# Nanobody substitutions against a putative zinc ribbon protein

This site poses a problem of mixed chemistry: a binder has to cover exposed aromatic and aliphatic side chains while accommodating the lysines among them, on a surface built from both helices and loops. The target is a putative zinc ribbon domain-containing protein from Bacilli, possibly just one domain of it.

Target sequence: MAKTPQCQSCGMPMNKPEEFGTEKDGTRSEKFCLKCYENGEWTNPDATFDEFYEISLKGFQESDMSKVGKFFLNKMYTKKFLKKLERWR

Starting nanobody: QLQLVESGGGLVQAGGSLRLSCTASGSVSVSGWFRQGPGKEREFVAVINWDDGKTYYVDSVKGRFTISRDNAKNTLYLQMNSLKSEDTAVYYCAAMSMPLGGKVYWGKGTRVTVSS

Backbone model:
Amino acid sequence: MAKTPQCQSCGMPMNKPEEFGTEKDGTRSEKFCLKCYENGEWTNPDATFDEFYEISLKGFQESDMSKVGKFFLNKMYTKKFLKKLERWR
Amino acid sequence: QLQLVESGGGLVQAGGSLRLSCTASGSVSVSGWFRQGPGKEREFVAVINWDDGKTYYVDSVKGRFTISRDNAKNTLYLQMNSLKSEDTAVYYCAAMSMPLGGKVYWGKGTRVTVSS
């Protein structure tokens, strides 16, 4: 089964090249999405883990995801899940 | 493309039990059951987080229905006990394959009819 990369900061799936963030030299990140990582730096470098979790969850809840999708996300997007990602280990 | 196939529906007398199954064609991160009764909108029944096993139920089925999963078989279950006529519905399996993959996949449903 093909594996869609997920952002190692927020968990966002990255299906298209433009969804990946950028390194300092402008090339696409292999690990982080455009909302989390630009020019080789975090877009929210001062956020605590707890602050980032709340902001990230809210962002997904405000997306164009279906109502059932948002409900499922609410049950699976836990701090335990997010702590497994490379940024927060 | 995740595919979901439900089974286990049928006709049962009130007070009886049925066990529904839903086999996924690949890994899932969260899945659950929804149902649609005659003339009604589809409603949530139960959901399980496959990572930590935590479950959630609509109030009307608490204590009667149990959701579970078998990771090795990619299969979701719904044990339905103490069935009531108001449980009559088409039961749909739904799942999300990525923690944040966004897309919800649906089975075609399995009919449960509870007779008095």
């Amino acid at each position: 089964m093909a594996k869609t990369p997920q952002c190692q900061s927020c968990g966002m799936p990255m299906n298209k090249p433009e969804e990946f963030g950028t390194e300092k030299d402008g090339t696409r990140s292999e690990k982080f999405c455009l909302k989390c990582y630009e020019n080789g730096e975090w877009t929210n470098p001062d956020a605590t883990f707890d602050e980032f979790y709340e902001i990230s969850l809210k962002g997904f809840q405000e997306s164009d995801m279906s109502k059932v999708g948002k409900f499922f996300l609410n049950k699976m997007y836990t701090k335990k899940f997010l702590k497994k990602l490379e940024r927060w280990r | 493309q995740l595919q979901l196939v439900e089974s286990g529906g049928g006709l049962v007398q009130a007070g009886g039990s049925l066990r529904l199954s839903c086999t996924a064609s690949g890994s899932v991160s969260v899945s659950g059951w929804f149902r649609q009764g005659p003339g009604k909108e589809r409603e949530f029944v139960a959901v399980i987080n496959w990572d930590d096993g935590k479950t959630y139920y609509v109030d009307s089925v608490k204590g009667r229905f149990t959701i579970s999963r078998d990771n090795a078989k990619n299969t979701l279950y719904l044990q339905m006990n103490s069935l009531k006529s108001e449980d009559t519905a088409v039961y749909y399996c739904a799942a999300m394959s990525m923690p944040l993959g966004g897309k919800v996949y649906w089975g075609k449903g399995t009919r449960v009819t509870v007779s008095s």

Nothing is measured in a lab: structures and outcomes alike are computed predictions. Numbering runs sequentially along each chain, without an antibody scheme. Each round modifies the incumbent, the best design so far, and is compared with it.

## Round 1

The first variant is Val30Leu/Ser31Leu/Met98Tyr. Binder Val30 rests against target Phe72 and Met76, Ser31 grazes Phe72, and Met98 lightly brushes Gln6, Pro13 and Met76.

Predicted binding is far weaker, so the starting design stays. The variant cannot be placed reliably. All three side chains grow, making crowding a plausible cause.

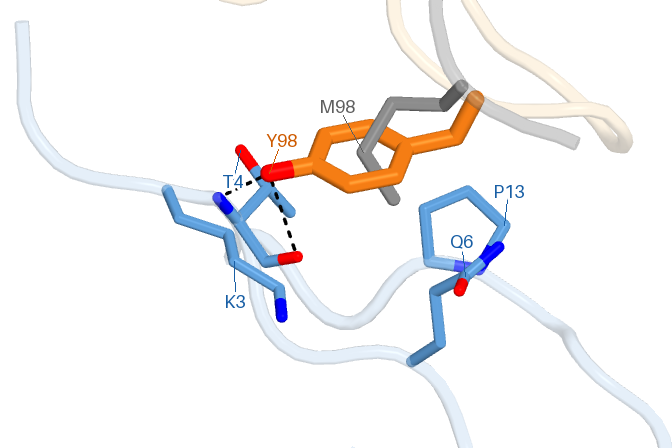
Met98Tyr beside target Lys3, Thr4, Gln6 and Pro13, with the old side chain gray, the new one orange and target residues blue. Dashes in these pictures mark polar contacts in a single prediction; the description keeps to bonds found in a majority of the models.

## Round 2

Ser29Val/Asp51Ile/Tyr56Asp alters a faint contact with target Met76, a salt bridge to Lys84 and packing against Lys75, respectively.

The modelled interface is about as good as before, and the incumbent stays. Val29 finds no steady partner, Ile51 meets target Phe81, and Asp56 pairs with target Lys75, which binder Val47 now also touches. The new contacts may offset the lost bridge.

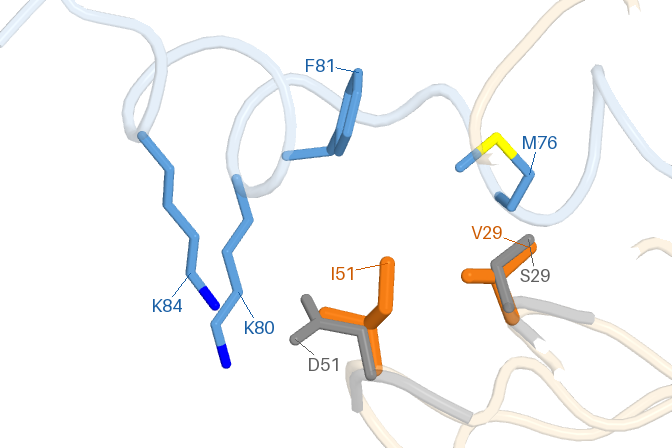
Asp51Ile and Ser29Val with target Met76, Lys80, Phe81 and Lys84.

## Round 3

Next comes Val47Ile/Tyr56Phe. Framework Val47 lies against target Phe71 and Phe72, and Tyr56 against target Lys75.

The modelled interface deteriorates sharply. Both positions keep their partners and Ile47 also reaches Lys75, but binder Met96 loses target Gly69. The extra carbon may shift the fit, though these contacts hardly explain so large a drop.

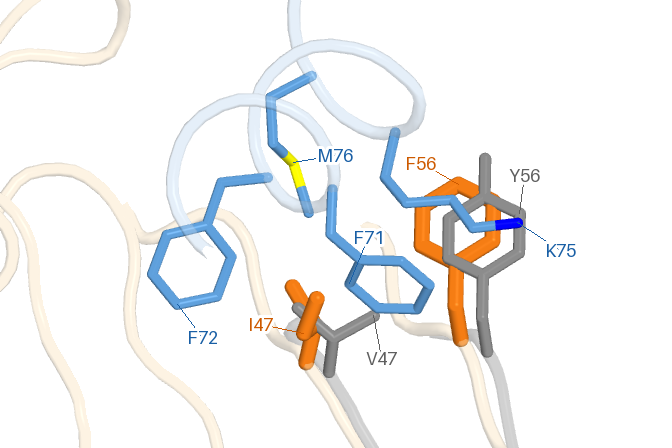
Val47Ile/Tyr56Phe with target Phe71, Phe72, Lys75 and Met76.

## Round 4

Tyr56Glu/Met96Ser replaces the ring beside target Lys75 and the methionine covering target Gly69 and Phe72.

This is expected to be a much weaker binder, and its placement is uncertain. Round 2 tolerates an acid at binder position 56, so suspicion falls on losing methionine's nonpolar bulk.

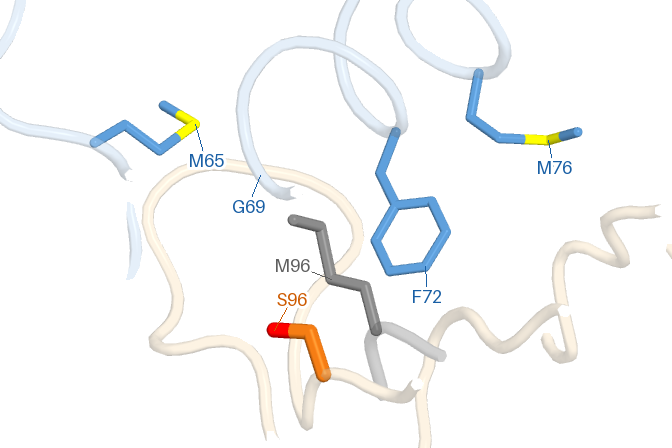
Met96Ser with target Met65, Gly69, Phe72 and Met76.

## Round 5

Val47Ile/Ala94Phe enlarges two binder residues touching target Phe72, the first of which also meets Phe71.

Predicted binding is far weaker, with no dependable bound arrangement. A ring replacing Ala94 could take space that Phe72 needs, but Val47Ile, shared with round 3, may also be responsible.

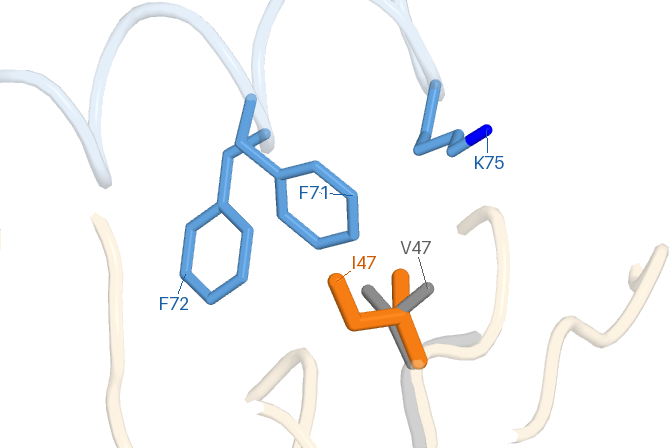
Val47Ile with target Phe71, Phe72 and Lys75, the variant laid onto the earlier design's pose.

## Round 6

In Ser29Gly/Val47Lys/Gly102Ser, the outgoing serine and glycine only skim target Met76 and Met65, respectively, while the valine sits against Phe71 and Phe72.

The modelled interface deteriorates greatly, leaving no trustworthy pose. A likely cost is burying lysine's charge against the target's aromatic patch.

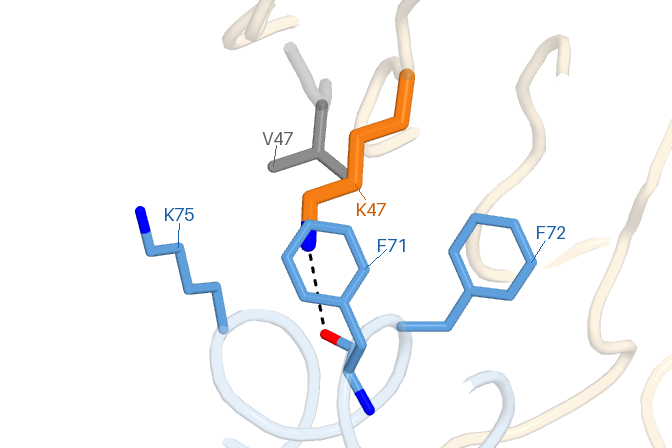
Val47Lys with target Phe71, Phe72 and Lys75.

## Round 7

Ala95Trp/Gly102Ile adds bulk where the binder's alanine just reaches target Phe72 and its glycine just reaches Met65.

Predicted binding is much weaker, and no convincing complex emerges. Tryptophan may distort the base of CDR3, the third binding loop, although isoleucine's effect cannot be separated.

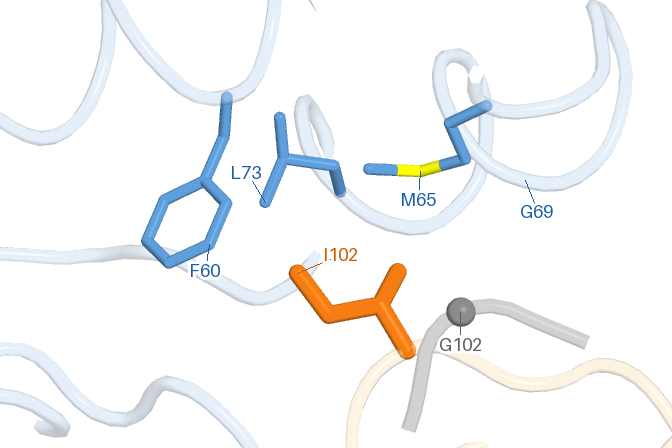
Gly102Ile with target Phe60, Met65, Gly69 and Leu73.

## Round 8

Gly26Met/Val30Leu changes the first binding loop. Gly26 has no consistent partner, whereas Val30 contacts target Phe72 and Met76.

The variant is expected to be a far weaker binder and lacks a reliable pose. Val30Leu also features in round 1, suggesting that leucine fits poorly here.

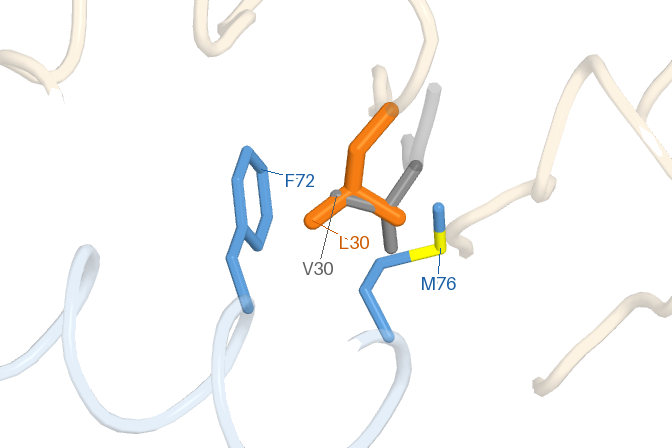
Val30Leu with target Phe72 and Met76.

## Round 9

Gly101Glu/Gly102Arg puts charges on CDR3 glycines that graze target Pro13 and Met65, respectively.

Predicted binding is stronger, and this becomes the incumbent. Arg102 forms a salt bridge with target Asp64 and leans on Met65, while Glu101 still only grazes Pro13. Binder Met98 settles against target Gln6 and Pro13, and Pro99 gains a backbone hydrogen bond to Gln6. Replacing flexible glycines may steady the loop.

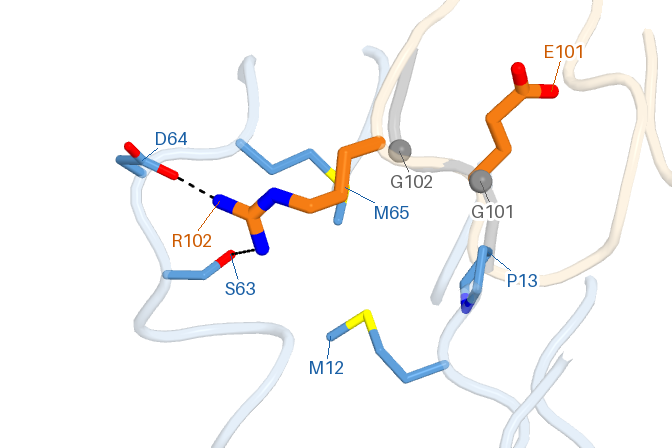
Gly101Glu/Gly102Arg with target Met12, Pro13, Ser63, Asp64 and Met65.

## Round 10

Ala95Met/Leu100Thr follows. Binder Ala95 scarcely meets target Phe72, while Leu100 nestles among target Gly11, Phe60, Leu73, Met76 and Tyr77.

The modelled interface deteriorates severely. Met95 remains marginal, Thr100 holds no lasting contact, and the Met98 packing and Pro99 hydrogen bond to target Gln6 disappear. Threonine is probably too short and polar for this hydrophobic pocket.

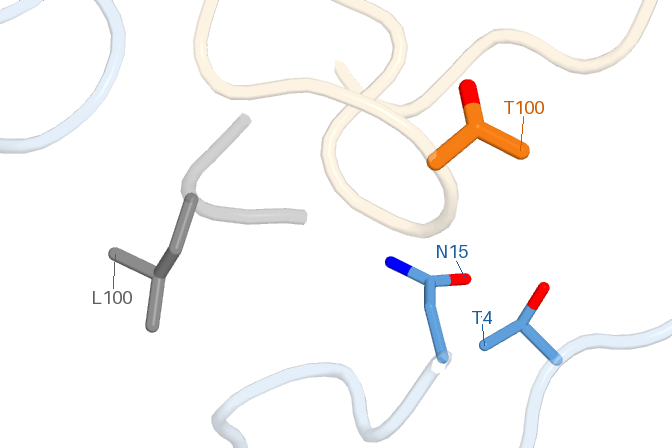
Leu100Thr with target Thr4 and Asn15, the old binder laid onto the new pose.

## Round 11

Ser31Ala/Arg102Gly removes a hydroxyl near target Phe72, along with the arginine engaging target Asp64 and Met65.

The modelled interface improves, and both substitutions carry forward. Ala31 still only brushes Phe72, and Gly102 skims Met65 and Gly69. These contacts do not explain the gain, but the salt bridge appears dispensable.

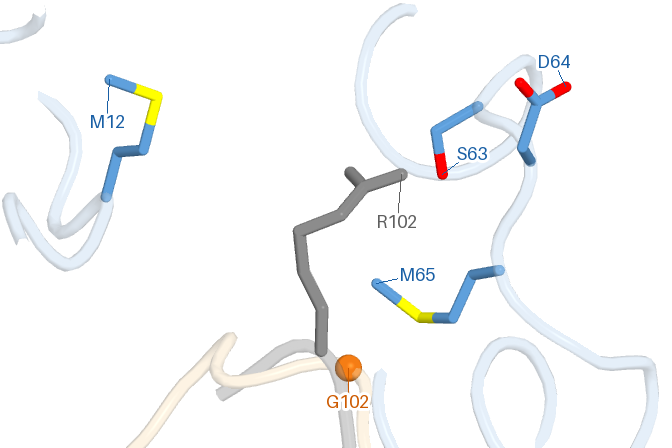
Arg102Gly with target Met12, Ser63, Asp64 and Met65.

## Round 12

The substitutions are Val47Thr/Pro99Trp. Binder Val47 contacts target Phe71 and Phe72. Pro99 lies against target Gln6, Met76 and Phe81, with a backbone hydrogen bond to Gln6.

Predicted binding is far weaker. Thr47 keeps only Phe71, and Trp99 meets target Leu73, Met76 and Tyr77. Binder Met98 loses Pro13 and Leu100 loses Met76, suggesting that tryptophan displaces its neighbours while threonine covers the aromatic patch less well.

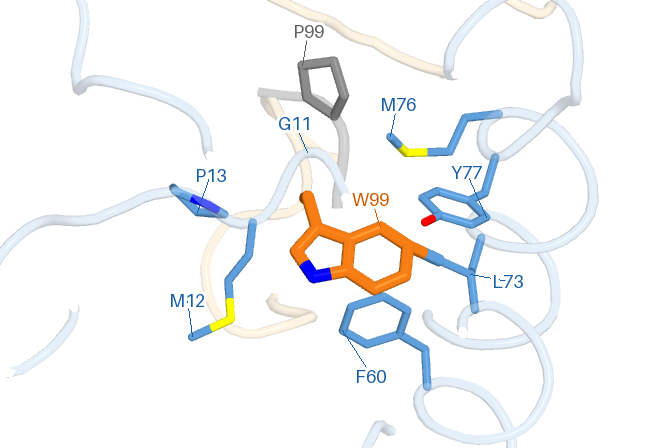
Pro99Trp with target Gly11, Met12, Pro13, Phe60, Leu73, Met76 and Tyr77.

## Round 13

Ser27Tyr/Val104Tyr replaces a serine faintly touching target Met1 and Lys3, and a valine seated on target Val68 and Phe72.

This is expected to be a much weaker binder. Tyr27 has no steady partner. Tyr104 spreads across target Ser66, Val68, Gly69 and Phe72, but binder Phe34 and Trp106 lose Val68, and Met98 loses Pro13. The ring may prop the surfaces apart.

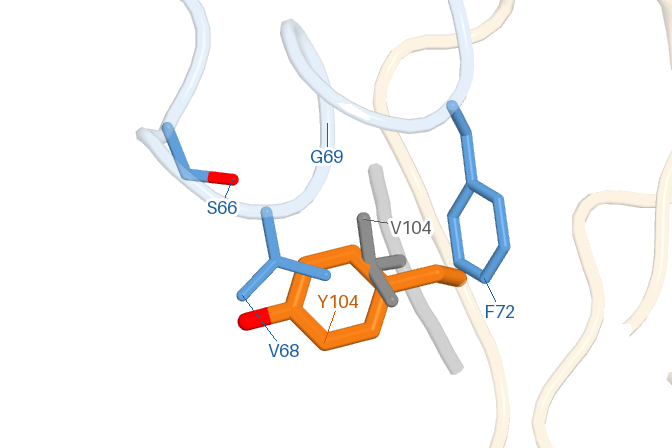
Val104Tyr with target Ser66, Val68, Gly69 and Phe72.

## Round 14

Leu100Tyr/Val104Ser changes the leucine in the target's Phe60 pocket and the valine against Val68 and Phe72.

The modelled interface deteriorates greatly. Tyr100 hydrogen-bonds to the target Cys10 backbone and adds Met12 and Pro13 but loses Met76, which binder Ser29 now contacts. Ser104 retains only Phe72. The added contacts may not repay uncovering Val68, or tyrosine may strain the pocket.

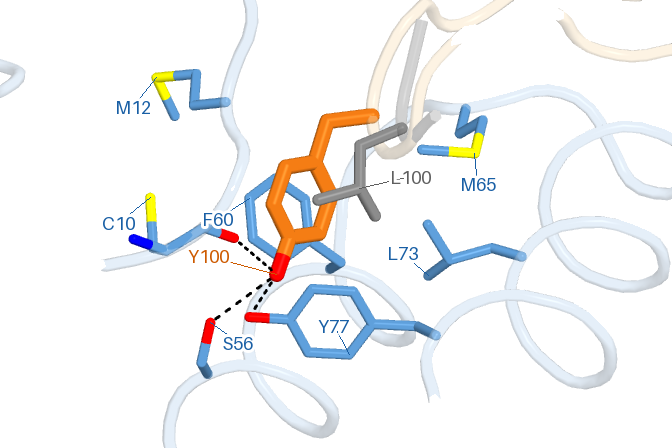
Leu100Tyr with target Cys10, Met12, Ser56, Phe60, Met65, Leu73 and Tyr77.

## Round 15

Asn49Trp/Val104Leu replaces an asparagine hydrogen-bonded to the target Lys75 backbone and lengthens the side chain on Val68 and Phe72.

Predicted binding is much weaker, with no credible placement. Losing the hydrogen bond or overfilling either position could account for it.

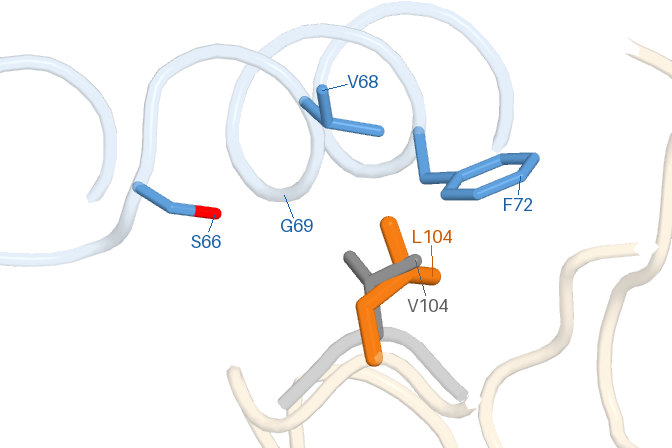
Val104Leu with target Ser66, Val68, Gly69 and Phe72.

## Round 16

This variant is Ser29Asp/Pro99Ser/Gly102Leu. Binder Ser29 grazes target Met76, Pro99 engages Gln6, Met76 and Phe81, and Gly102 skims Met65 and Gly69.

Predicted binding is stronger, making this the incumbent. Asp29 rests on Met76, Ser99 touches target Lys3 and shares a backbone-to-backbone hydrogen bond with Thr4, and Leu102 covers target Pro13, Phe60 and Met65. Binder Met98 trades packing at Thr4 and Gln6 for Gly11 and Phe60, while Met96 trades Gly69 for Leu73. The loop seems to resettle over more hydrophobic surface, though no single substitution can be credited.

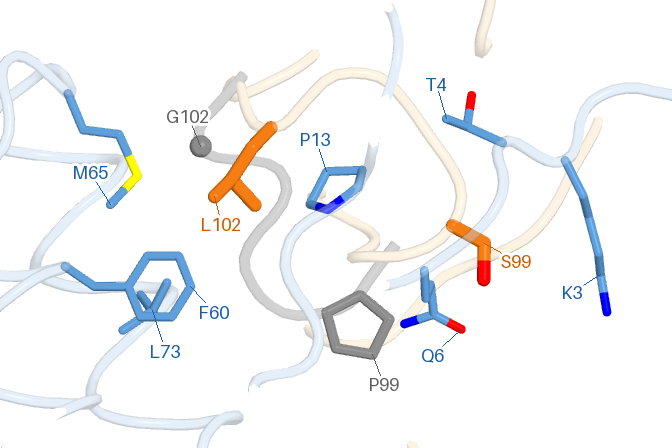
Pro99Ser/Gly102Leu with target Lys3, Thr4, Gln6, Pro13, Phe60, Met65 and Leu73, the old binder laid onto the new pose.

## Round 17

Met98Ile/Val104Ser is next. Binder Met98 contacts target Gly11, Pro13, Phe60, Met76, Tyr77 and Phe81, with a backbone hydrogen bond to Gln6. Val104 covers target Val68 and Phe72.

The variant is expected to be a weaker binder. Ile98 keeps only Met76 and Phe81, and Ser104 only Phe72, although binder Met96 regains Gly69. Branched isoleucine probably lacks methionine's reach, and serine again leaves Val68 less covered.

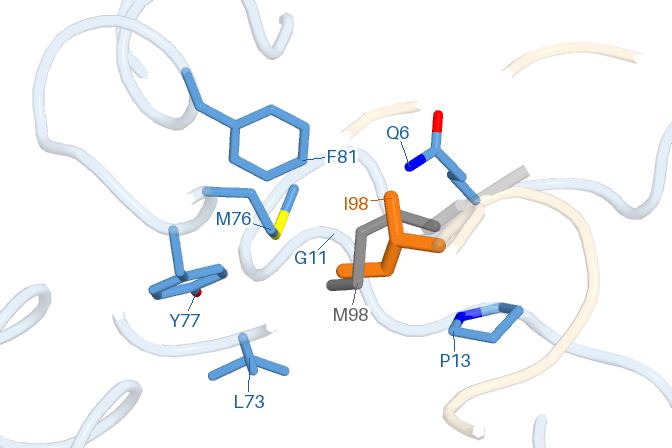
Met98Ile with target Gln6, Gly11, Pro13, Leu73, Met76, Tyr77 and Phe81.

## What the target wants

The best design is that of round 16, carrying Ser29Asp/Ser31Ala/Pro99Ser/Gly101Glu/Gly102Leu. Its interface is confidently modelled, and its predicted binding is far stronger than the starting design's.

Final sequence: QLQLVESGGGLVQAGGSLRLSCTASGSVDVAGWFRQGPGKEREFVAVINWDDGKTYYVDSVKGRFTISRDNAKNTLYLQMNSLKSEDTAVYYCAAMSMSLELKVYWGKGTRVTVSS

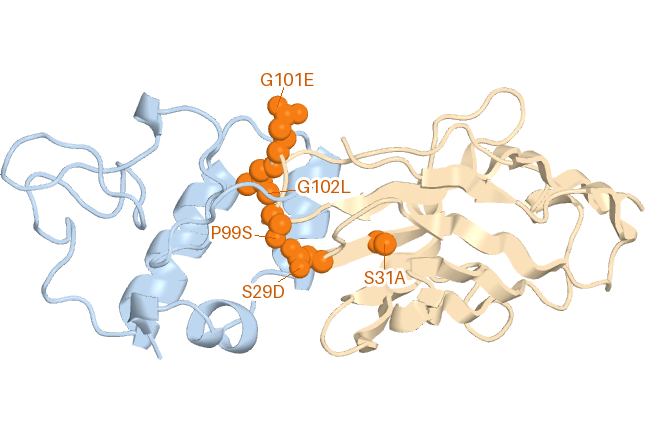
The final complex, with the target pale blue, the binder pale orange and side chains differing from the start as orange spheres.

The predictions favor a close nonpolar fit around target Val68, Phe71 and Phe72. The binder supplies compact side chains at Val30, Val47, Ala94 and Val104, aromatics at Phe34, Phe44 and Trp106, and flexible Met96.

For the target surface around Pro13 and Phe60, they favor long, unbranched Met98 with hydrophobic Leu102 and small Ser99. Both variants replacing Leu100 fare poorly, although it is not among the final design's main contacts. At the polar rim, binder Asn49 hydrogen-bonds to the target Lys75 backbone, Tyr56 lies against that lysine, and Asp51 pairs with Lys80 and Lys84, though individual salt bridges appear replaceable.

The predictions disfavor enlarging the compact positions, making the hydrophobic ones polar, and adding bulk at binder positions 95 or 99. Because every round combines substitutions, these preferences remain inferences.